The starting design is a helical minibinder of 63 residues, and its target is an HTH marR-type domain-containing protein. Nothing here was measured in an experiment: the structures and the effects on binding are all computational predictions.

Target sequence: MADENVLRSIGVIARALDSIANIEFKQFDLTRGQYLYLVRVCEHPGIIQERLIEMIKVDRTSASRVIQKLEKNGFIMRQADEVNKKIKHIFPTDKGQRIYPQIKRENDYSTTVALQGLSSAQIKTVTQLLTKMSANVSADWEGVKKGQPRQY

Starting design: MSEEEEIKILALMLKAILRQRGYKVPIKELKEVVREYKAKGIPHDNMYDMVKALVDFWKELNQ

Modelled complex:
Amino acid sequence: MADENVLRSIGVIARALDSIANIEFKQFDLTRGQYLYLVRVCEHPGIIQERLIEMIKVDRTSASRVIQKLEKNGFIMRQADEVNKKIKHIFPTDKGQRIYPQIKRENDYSTTVALQGLSSAQIKTVTQLLTKMSANVSADWEGVKKGQPRQY
Amino acid sequence: MSEEEEIKILALMLKAILRQRGYKVPIKELKEVVREYKAKGIPHDNMYDMVKALVDFWKELNQ
Repeated sequence: MADENVLRSIGVIARALDSIANIEFKQFDLTRGQYLYLVRVCEHPGIIQERLIEMIKVDRTSASRVIQKLEKNGFIMRQADEVNKKIKHIFPTDKGQRIYPQIKRENDYSTTVALQGLSSAQIKTVTQLLTKMSANVSADWEGVKKGQPRQY
Repeated sequence: MSEEEEIKILALMLKAILRQRGYKVPIKELKEVVREYKAKGIPHDNMYDMVKALVDFWKELNQ
């Protein structure tokens, strides 16, 4: 029961924050999930497409579709590597970069709300614990994605 | 990041921006533009701000 509450709480937080982001970013014609890609591109200009996909932890087909949509709608641009033309470097456009401060403002505010009433020591601890939990789940997800059976 | 890798990334970003504006500029030429600009020693807060200045610099060189 206590362990179930931890993952359930994470799910509630993630769902609520995604819902807020969808409302806040509707004006920019960004659908749910697309802002996550744009944020990463703004923070890592020139990131290669395969690295971006790894960061977001979604299947390659879905990620490629989102990246194409963001490019078509003018939020990002792609440039082939000088040596290996199959490698695409991803950059924000002016349009994407101008939206980034508003996304960051929303993310910063949501962080403030979520951490309300927590001490600096508690924030450090919860960050460390969530990092470990994220690593555990990501490793499991990689196995499932590769079709490895889970042992229940 | 090494200085040469930074020059590559800046040149690639500059190339992408210029392509969107209808210019096809070889990456080798853009790397030279980046090197020349960086030699001026003008500080920038991040790569994006520097690339915006690089676009203006490239325009001046090609007027």

The binder lays its first helix across the target's strands. Binder L12 sits among target Q79, H89 and F91, while binder I9 and M13 also touch F91, with I9 reaching target G46 as well. Farther along the helix, A16 and I17 rest on target M77, K15 lies against target Q79, and R19 hydrogen bonds to Q79 and the backbone of target R78. Binder K8 and, from the second helix, K31 form salt bridges with D81 and E82 in a target loop. On the third helix, Y48 hydrogen bonds to target D94 and leans on target Q97. Each variant is made from the best design so far, the incumbent, and compared with it.

The first variant combines K8A with L12M and is predicted to bind more weakly. Alanine cannot keep the salt bridge to target D81, and methionine puts a longer, more flexible chain where leucine meets target Q79, H89 and F91. The variant has no reliable modelled pose, and either substitution could be responsible.

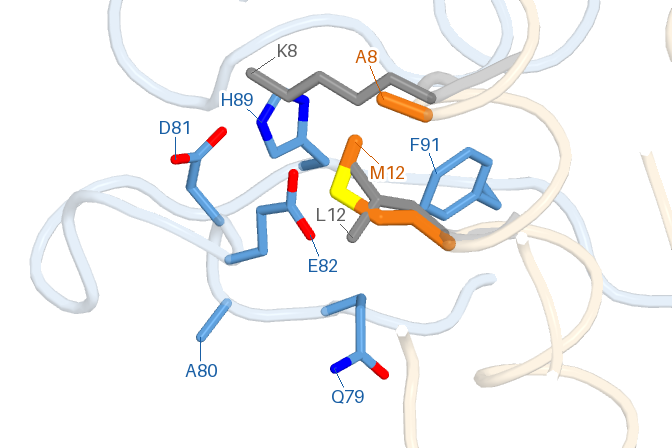
L12M and K8A near target Q79, D81, H89 and F91, with old side chains in gray, new ones in orange and target residues in blue. Each close-up shows one of several predicted models, with close polar atoms joined by dashes; the text counts only contacts that most of the models share.

A16L is predicted to impair binding greatly. The small alanine lies directly against target M77, and with leucine in its place the binder cannot be positioned with confidence. A likely reason is that the helix passes too close to the strand to admit a larger side chain.

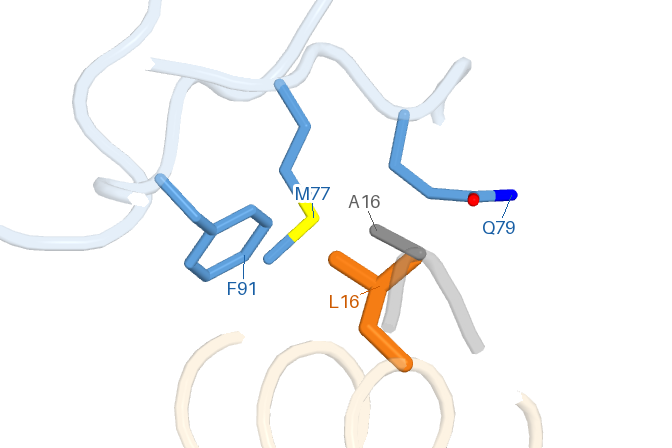
A16L beside target M77, Q79 and F91.

Together, L12V and Y48H are computed to be highly unfavorable. Valine has less reach toward target Q79, H89 and F91, and histidine may be too short to reproduce the tyrosine's hydrogen bond to target D94. No dependable complex emerges, and the two effects cannot be separated.

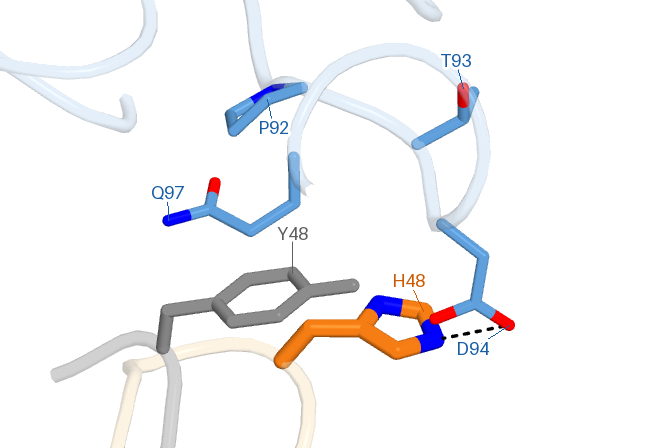
Y48H with target P92, T93, D94 and Q97.

With L12Y alone, the design is predicted to bind much more weakly. Leucine fits among target Q79, H89 and F91, whereas the tyrosine's contacts are uncertain. Aromatic neighbors might seem to invite another ring, but the site probably selects for leucine's size and shape.

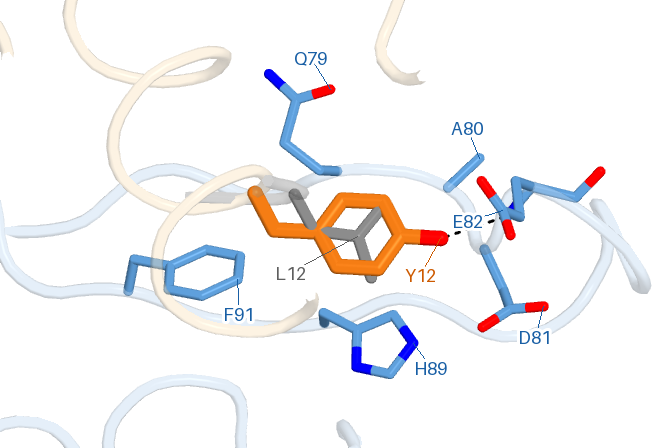
L12Y among target Q79, H89 and F91.

The pair K8M and K31E is predicted to impair binding severely. Both lysines form salt bridges with the target's acidic loop, at D81 and E82 respectively. Methionine removes one positive charge and glutamate reverses the other, plausibly turning attraction into repulsion. The binder's placement becomes uncertain, and the share of each substitution is unknown.

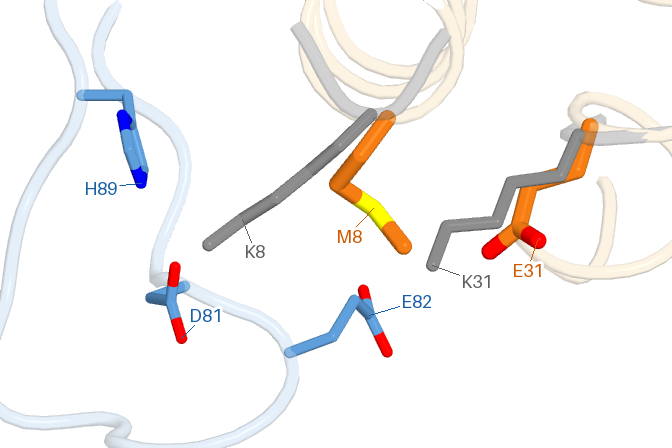
K8M and K31E near target D81, E82 and H89.

L12H is computed to be strongly unfavorable. Leucine's packing against target Q79, H89 and F91 gives way to a poorly defined complex. Histidine is flat and more polar, so it probably matches this patch in neither shape nor chemistry.

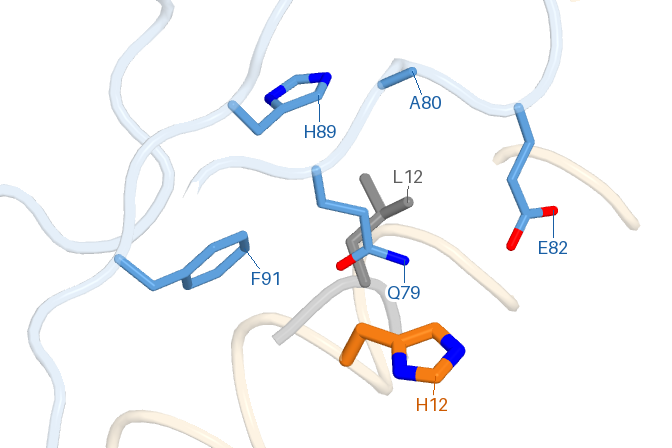
L12H next to target Q79, H89 and F91.

A variant carrying I17V and Y48E is predicted to bind far more weakly. Valine shortens the side chain that touches target M77. Glutamate removes the ring lying on target Q97 and brings a negative charge toward target D94, the tyrosine's hydrogen bond partner. Repulsion there is plausible, but there is no trustworthy pose, and neither substitution is tested alone.

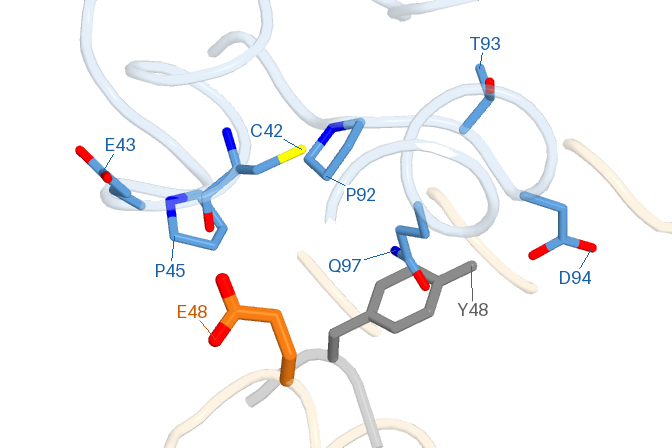
Y48E with target P45, D94 and Q97.

For L12D, the prediction is much weaker binding. Aspartate is short and charged, and covering target F91 as leucine does would likely strip water from its carboxylate with little in return. This remains an inference, since the variant finds no convincing position on the target.

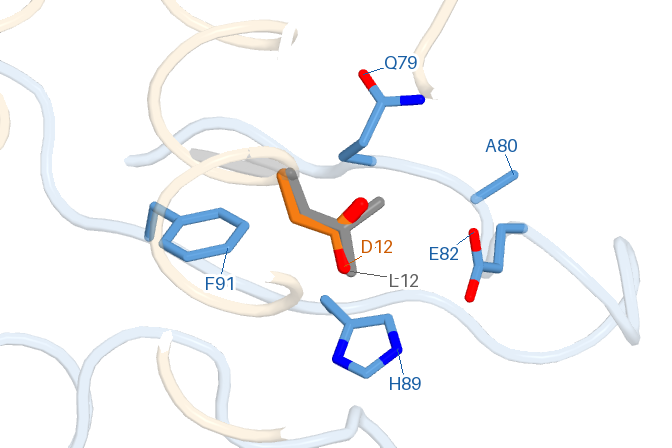
L12D, laid onto the earlier design's pose, near target Q79, H89 and F91.

K15D is predicted to impair binding. Lysine's long chain lies against target Q79, and aspartate offers less reach, the opposite charge and a lower tendency to form a helix. Any of these could matter, and the new contacts are too uncertain to decide among them.

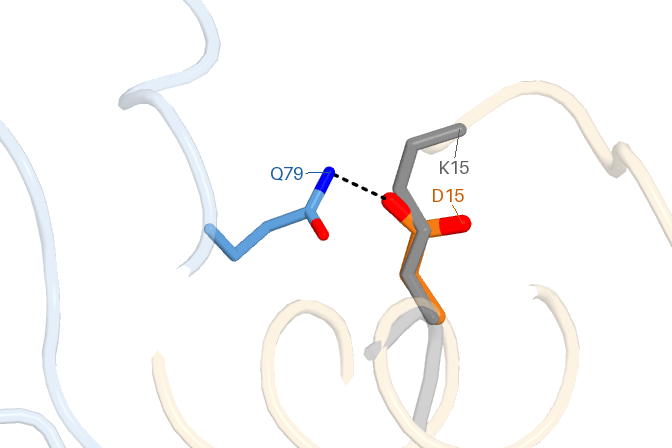
K15D beside target Q79.

The substitution I17R is computed to be very unfavorable. Isoleucine makes a nonpolar contact with target M77, and the arginine variant yields no credible bound arrangement. Although the acidic target D94 is nearby, a charged group seems poorly suited to this position.

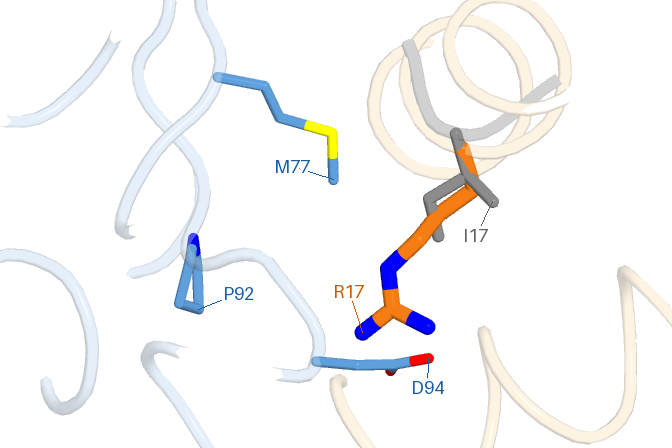
I17R, laid onto the earlier design's pose, near target M77, P92 and D94.

Combining M13L with K15H gives a design predicted to bind more weakly. Branched leucine replaces the methionine on target F91, and a compact ring replaces the lysine along target Q79. Either could disturb the fit, and the modelled complex is too doubtful to say which. The starting design remains the incumbent.

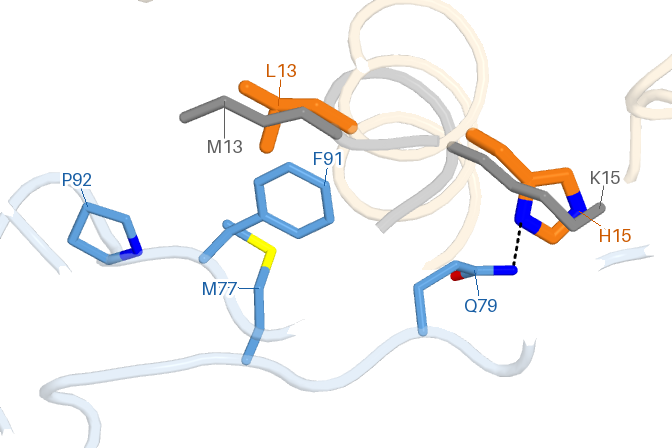
M13L and K15H with target M77, Q79, F91 and P92.

The Q20M variant is predicted to bind more tightly. On the binder's first helix, glutamine only grazes target M77 and T93, whereas methionine settles against both. A flexible nonpolar chain probably extends the hydrophobic patch that binder A16 and I17 form over M77. This variant becomes the incumbent, and Q20M is carried forward.

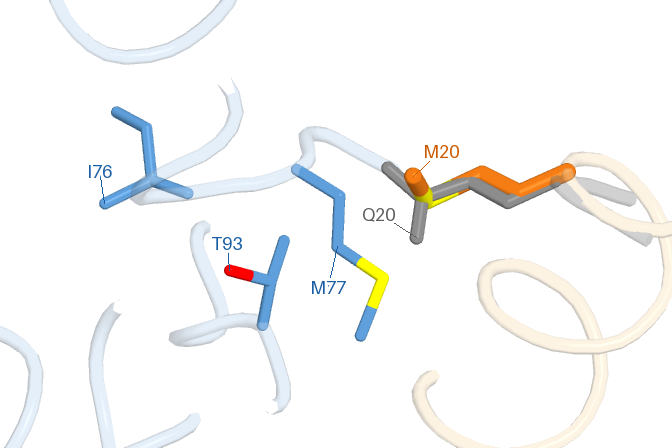
Q20M beside target I76, M77 and T93.

Adding I17M and I27V is predicted to improve binding. Both positions keep their partners: M17 touches target M77, and V27, on the second helix, touches target E82. Elsewhere, binder R21 gains a salt bridge with target D94, and binder M13 trades a contact with target M77 for one with P92. A small resettling of the interface may explain the gain, though neither substitution can be credited alone. Both join Q20M in the new incumbent.

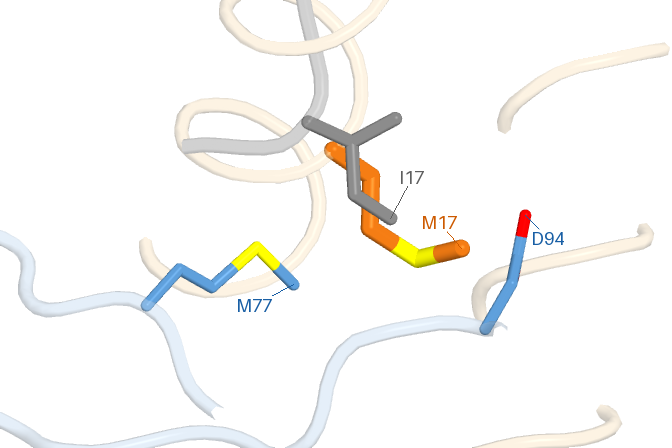
I17M with target M77 and D94.

Against this incumbent, K15L is computed to be unfavorable. Leucine still lies on target Q79, as lysine does, but the salt bridge between binder R21 and target D94 disappears. That loss may contribute, although the contacts do not explain how it follows from a change at position 15. Lysine stays.

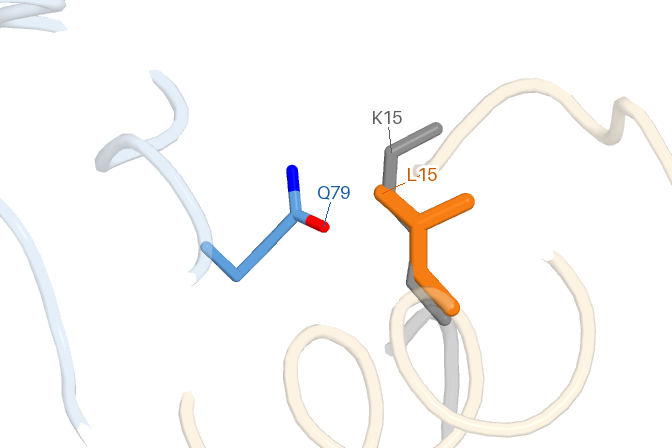
K15L next to target Q79.

M17E is predicted to weaken binding sharply. Methionine's contact with target M77 gives way to an unreliable pose. Glutamate would put a charge against that nonpolar side chain and near the like charge of target D94. Taken with I17R, this suggests that position 17 tolerates neither sign of charge, and the incumbent keeps M17.

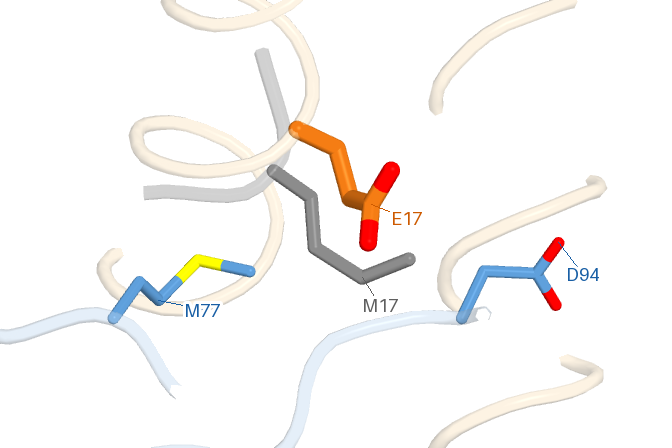
M17E near target M77 and D94.

With M13Y, the design is predicted to bind much more tightly. Methionine touches target F91 and P92. Tyrosine keeps both contacts, adds target P45 and M77, and hydrogen bonds to the backbone of P92. Its broad ring probably fills the space among these nonpolar residues while the hydroxyl anchors its tip. This variant becomes the incumbent.

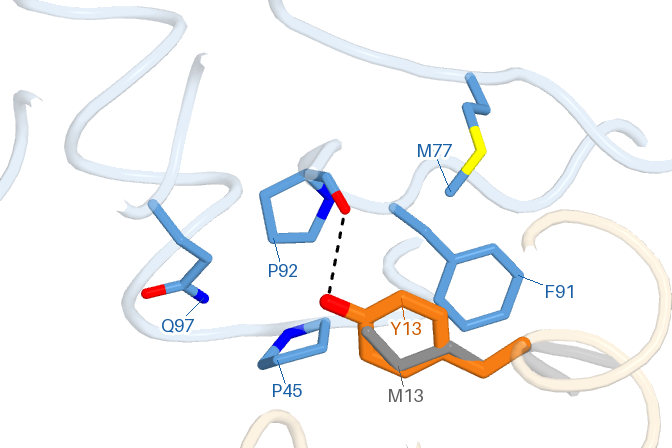
M13Y among target P45, M77, F91 and P92.

The best design overall carries M13Y, I17M, Q20M and I27V. It has a confidently modelled interface and is predicted to bind far more tightly than the starting design.

Final design: MSEEEEIKILALYLKAMLRMRGYKVPVKELKEVVREYKAKGIPHDNMYDMVKALVDFWKELNQ

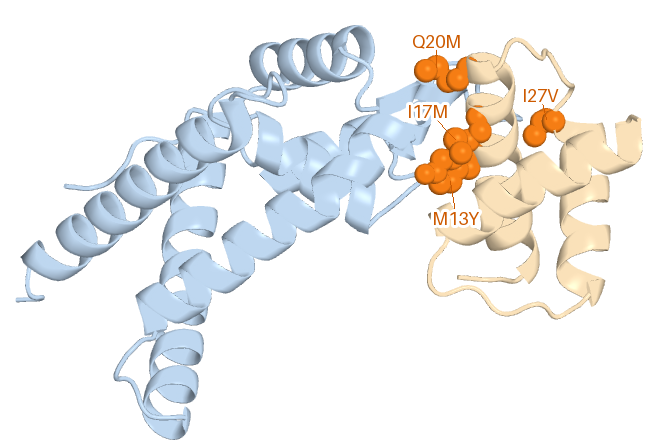
The whole final complex, with the target in pale blue, the binder in pale orange and the side chains that differ from the start as orange spheres.

Against this target, the predictions favor a helix that covers target M77 and F91 with closely fitted, largely nonpolar side chains. On the binder, that means leucine at 12, tyrosine at 13 to combine packing with a backbone hydrogen bond, a small alanine at 16 and methionine at 20, with I9 also resting on target F91. Position 17 suits a nonpolar chain such as methionine, whose predicted benefit is seen only together with valine at 27.

Around that core, the favored design keeps its polar partners: binder K8 and K31 for target D81 and E82, binder K15 and R19 along target Q79, and binder R21 and Y48 for target D94. The evidence for K8, K31 and Y48 comes from paired substitutions, while I9, R19 and R21 are supported only by their modelled contacts. The predictions argue against rings or a negative charge at 12, bulk at 16, either charge at 17, replacing the lysine at 15, and giving up the positive charges that face the target's acidic loop.